# Designing a minibinder against adenylate kinase isoenzyme 6 homolog

How can a small protein cover exposed hydrophobic side chains while accommodating the acids and amides around them? That is the problem posed by this largely helical site on a eumetazoan adenylate kinase isoenzyme 6 homolog.

Target: MARRGLPNILITGTPGTGKSTLASEVAQRSGLDWLNVGQVAKENDLFDGYDEKYDCAVLDEDRVVDELDDKLSQPSGGNLVDYHGCDFFPKRWFDVVFVLRTDNAVLYDRLRARGYTGKKLEENVQCEIFQTILDEARESYDPSIVFELPSNTPDEMEDNLEKICAWVDQWKLSSR

Starting binder: MSEESRKEQIEKLKKKLKRAEIIKEKIYAAMYAAEAAGRKELLKVLIPIKKQLSKIEFALQKAIKELE

The binder has two helices joined by a loop. Edits are always in the binder, and residues numbered above 100 belong to the target. All structures and effects on binding are computed, not measured.

## R19L, E41Q, L46F and I56L

What follows from editing both helices of the starting design?

Prediction: The candidate is expected to be a weaker binder. Leucine cannot replace R19's hydrogen bonds to F130 and Q131 or its salt bridge with D135. That may matter, but the candidate's placement is uncertain and four edits share the result.

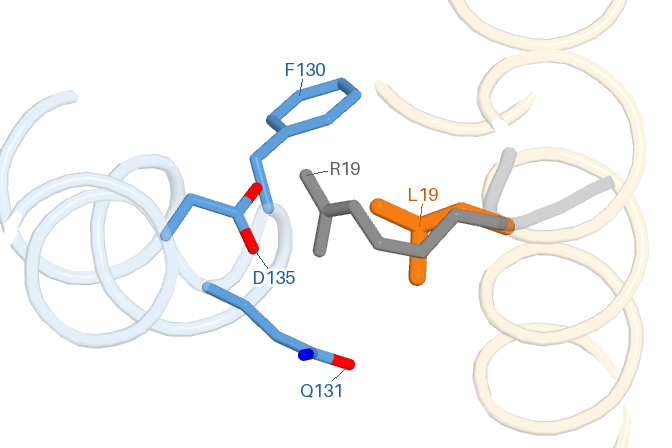
R19L near target F130, Q131 and D135, with the old side chain gray, the new one orange and target residues blue. Throughout, dashed lines are the polar contacts of just the one model drawn; the text goes by what most predictions agree on, which may be fewer bonds.

## R39G and V45A

How do smaller residues fare in the loop and helix 2?

Prediction: A much weaker binder is expected. No reliable pose emerges. Glycine gives up R39's salt bridge with D109, and alanine offers less surface where V45 met Y108 and V125; either could contribute.

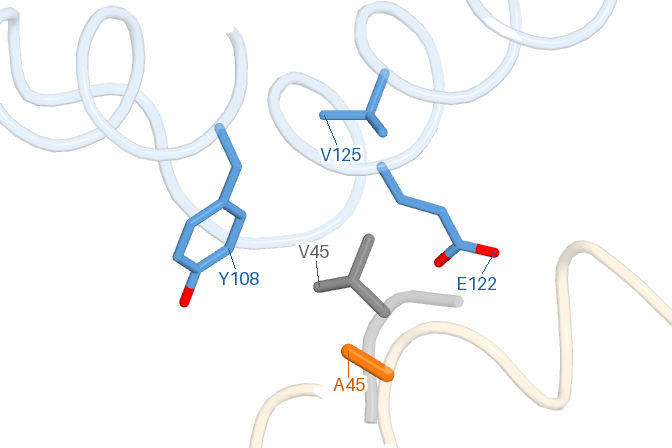
V45A, overlaid on the earlier pose, near target Y108, E122 and V125.

## I27L and L46I

Does exchanging these isomers matter?

Prediction: Binding is expected to be about the same. L27 still meets I129, while I46 loses marginal contacts. The R19 hydrogen bond to Q131 and P48's contact with E122 also disappear. The starting design stays.

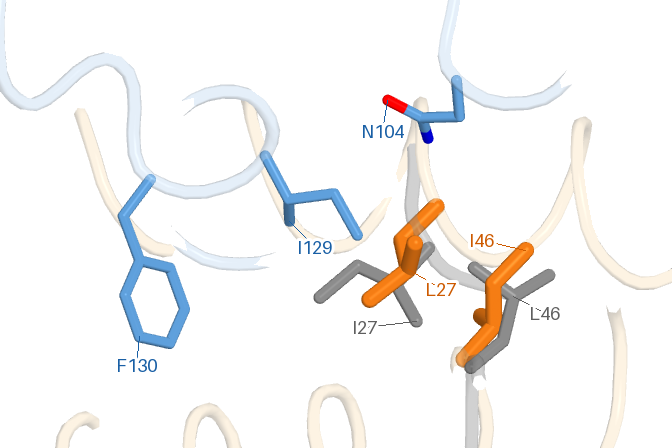
I27L and L46I near target N104, I129 and F130.

## A30I and Q52F

What does added hydrophobic bulk do?

Prediction: This candidate is expected to bind far more weakly. A30 grazed N104 and Q52 lay against F130. Larger nonpolar groups may fit poorly here, though no dependable pose shows how.

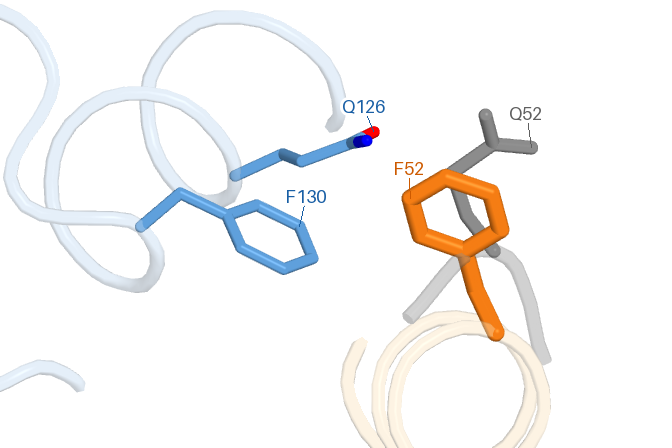
Q52F near target Q126 and F130.

## L42F, V45L, P48K and Q52S

How does a reworked helix 2 compare?

Prediction: It is expected to be a stronger binder and becomes the best design so far. F42 adds N104 to its contacts with A105 and Y108. L45 keeps Y108 and V125 and also reaches L121 and E122. K48 stays against E122, while S52 leaves F130. Fuller packing and removal of a helix-straining proline are both plausible causes.

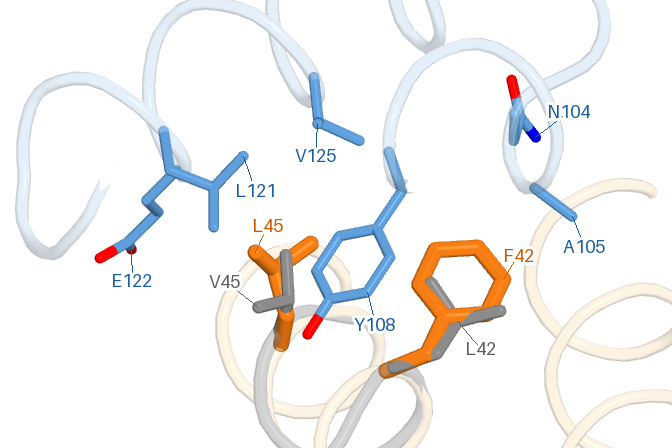
V45L and L42F near target N104, A105, Y108, L121, E122 and V125.

## K26Q, I27M, E41Y and I49Y

What happens when these edits include two tyrosines?

Prediction: Much weaker binding is expected, with no trustworthy placement. K26 and E41 were peripheral, but I27 met I129, and I49 nestled among V125, Q126, I129 and F130. Tyrosine may crowd that space, although no edit is isolated.

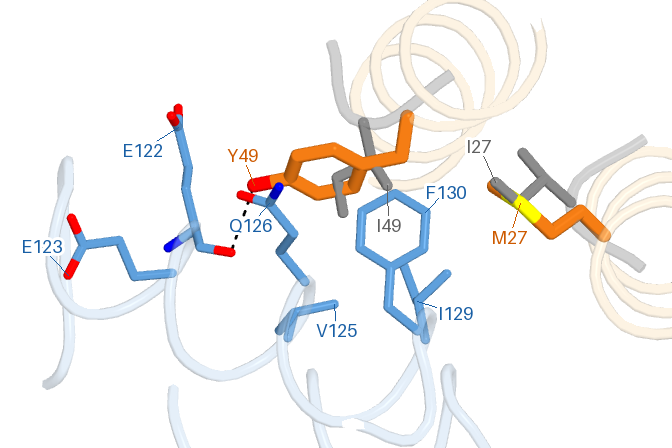
I49Y and I27M near target V125, Q126, I129 and F130.

## R19N, I27T, R39N and L45A

Can shorter side chains serve at these positions?

Prediction: The candidate is expected to be a far weaker binder. Its pose is unresolved. The edits remove the charges that paired with D135 and D109 and trim hydrophobic cover over I129, Y108 and V125.

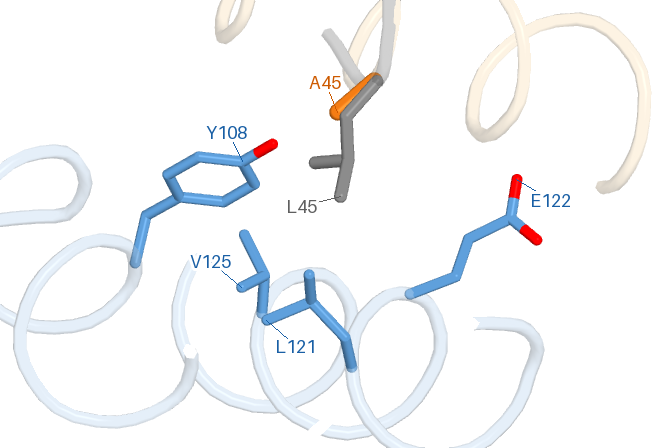
L45A near target Y108, L121, E122 and V125.

## A30E and S54E

What comes of adding a glutamate to each helix?

Prediction: A stronger binder is expected, and both edits carry forward. Where alanine only brushed N104, E30 rests against it and hydrogen-bonds to its amide. E54 makes no lasting target contact, so E30 is the likelier contributor, though it was not tested alone.

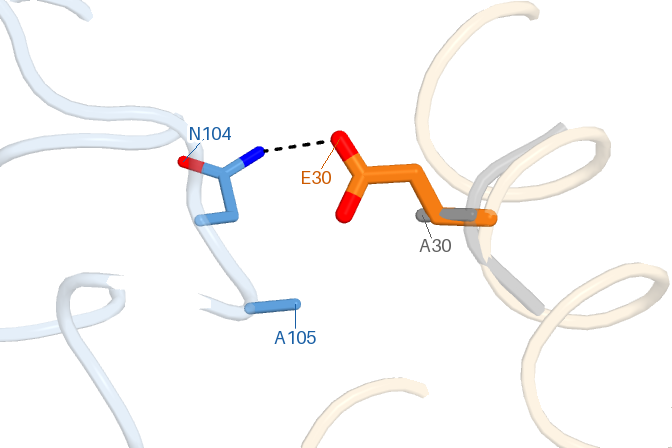
A30E near target N104 and A105.

## R19Q and S52K

What if a positive charge moves from helix 1 to helix 2?

Prediction: This is expected to be a stronger binder, the new best design so far. Q19 gives up the salt bridge and the bond to F130's backbone but hydrogen-bonds to Q131 and D135. K52 reaches much farther than serine, pairing with E122 and E123 and hydrogen-bonding to Q126. K48 also pairs with E122, while L45 loses L121. Lysines plausibly suit this acidic patch.

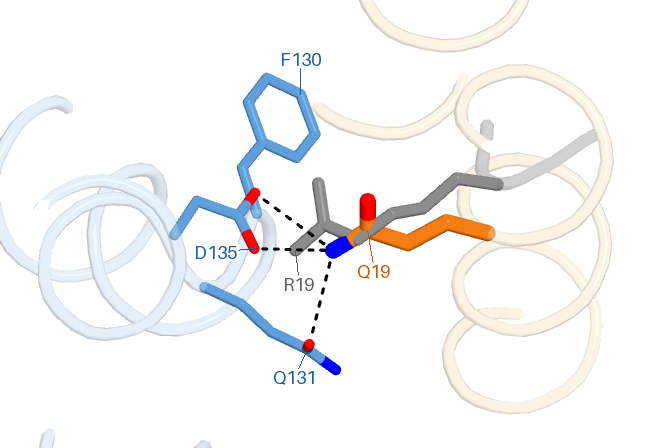
R19Q near target F130, Q131 and D135.

## I23V and L53F

Can one hydrophobic residue shrink while another grows?

Prediction: The result is expected to be a much weaker binder. I23 covered I129, F130 and Q131, whereas the shorter valine only skims I129. F53 meets F130 as leucine did. L45 regains L121, but K48 loses its salt bridge. Reduced packing at 23 is a likely cause.

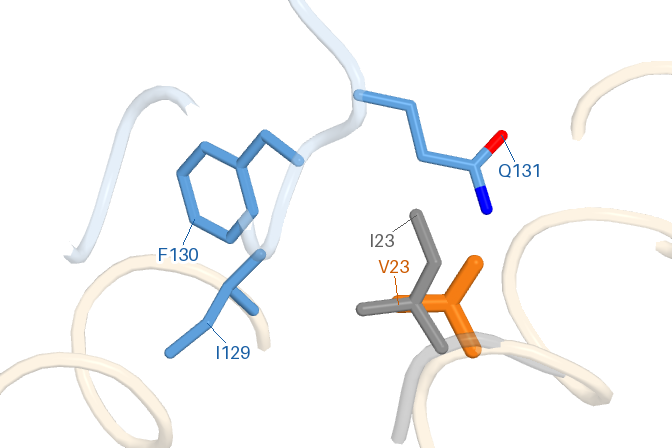
I23V near target I129, F130 and Q131.

## R39W and E41R

What do tryptophan in the loop and arginine just beyond it bring?

Prediction: Binding is expected to weaken greatly. The candidate cannot be placed with confidence. Tryptophan cannot form R39's salt bridge with D109, and R41 may put positive charge near R112.

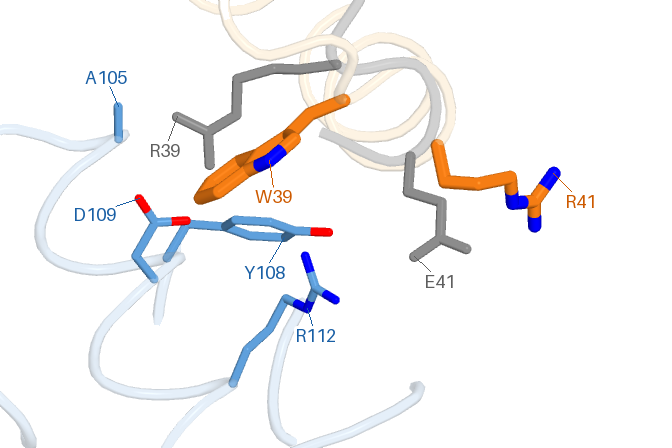
E41R and R39W, overlaid on the earlier pose, near target Y108, D109 and R112.

## K16D, E30A, L46I and K48F

How does this rearrangement of charges fare?

Prediction: A far weaker binder is expected, with an uncertain pose. A30 and F48 cannot keep the hydrogen bond to N104 and salt bridge with E122, and D16 may repel E139. L46 had only a slight contact with I129.

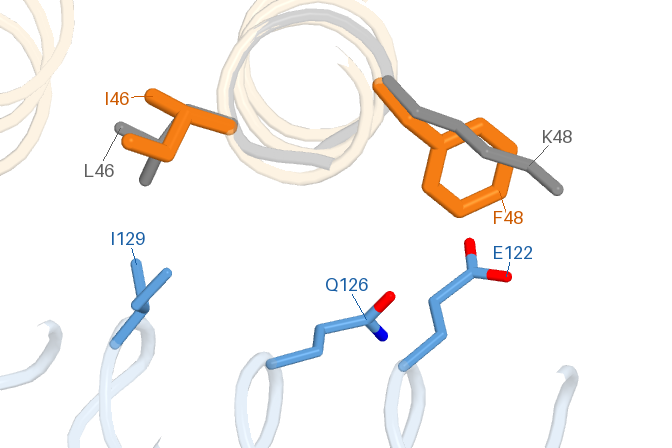
K48F and L46I, overlaid on the earlier pose, near target E122, Q126 and I129.

## Q19Y and F42Y

Does tyrosine suit these two positions?

Prediction: The candidate is expected to be a weaker binder. Y19 keeps both hydrogen bonds and lies against D135. Y42 bonds to A105's backbone but loses N104, and K48's salt bridge disappears. These mixed changes do not clearly explain the decline.

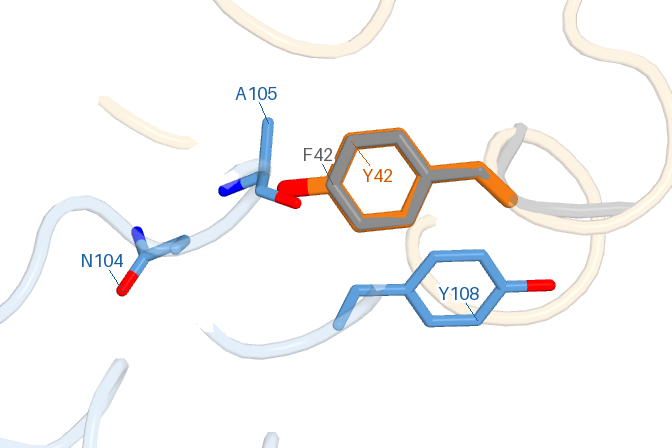
F42Y near target N104, A105 and Y108.

## F42P and L46K

What do proline and lysine do in helix 2?

Prediction: This is expected to be a much weaker binder. No credible pose is found. Proline removes the ring that covered N104, A105 and Y108 and may distort the helix, while K46 may place a charge beside nonpolar I129.

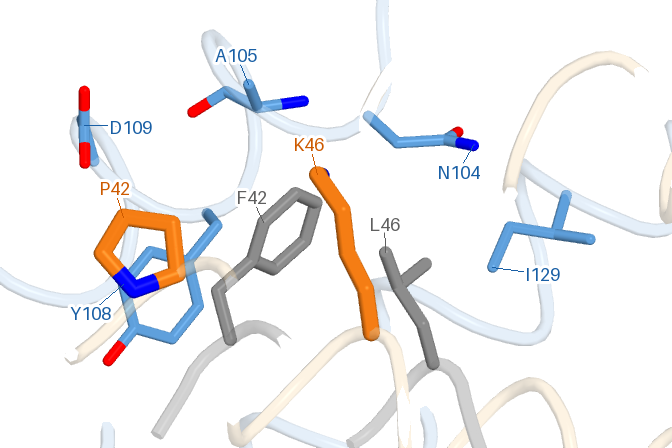
F42P and L46K near target N104, A105, Y108 and I129.

## I27L and I49S

What happens when two isoleucines become leucine and serine?

Prediction: A stronger binder is expected, and both edits are kept. L27 preserves contact with I129. S49 still meets I129 and F130, and its hydroxyl now hydrogen-bonds to Q126. K52 gains F130 but loses its E122 salt bridge, and I56 leaves F130. Since I27L appeared earlier in a neutral pair, serine is the likelier contributor.

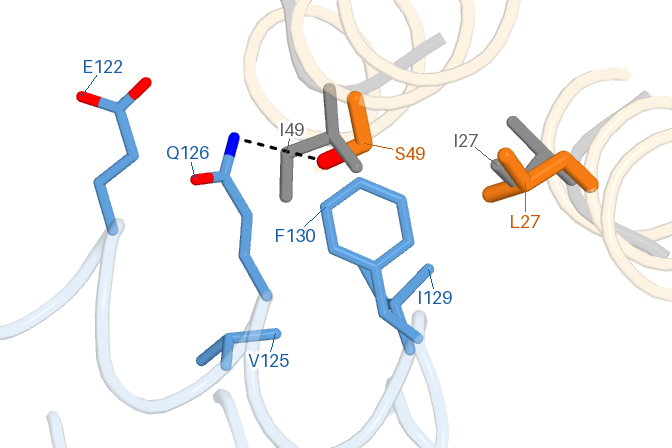
I49S and I27L near target Q126, I129 and F130.

## What this target wants from a binder

This last candidate is the overall best. It has a confidently modelled interface and is expected to bind far more strongly than the start.

Final binder: MSEESRKEQIEKLKKKLKQAEIIKEKLYAEMYAAEAAGRKEFLKLLIKSKKKLEKIEFALQKAIKELE

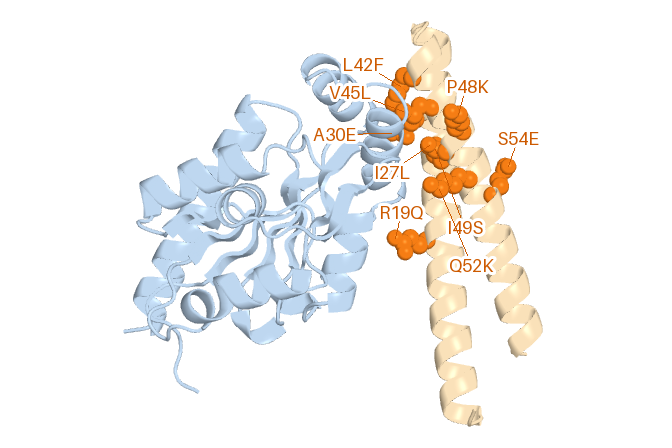
The final complex, with the target pale blue, the binder pale orange and side chains that differ from the start as orange spheres.

The predictions favor two hydrophobic groups on the binder: I23, L27 and L53 over target I129 and F130, and F42 and L45 over Y108. Small, polar S49 fits beside them and bonds to Q126.

Around these, the favored binder pairs K16 with E139, R39 with D109, K48 with E122 and K52 with E123. Q19 and E30 supply hydrogen bonds to D135 and N104. One possible liability remains, as K26 lies near the like charge of R101.

The predictions disfavor candidates that shorten 23 or 45, replace R39, put tyrosine at 49, or put tyrosine or proline at 42. Because edits always came in groups, these cautions are inferences about single positions.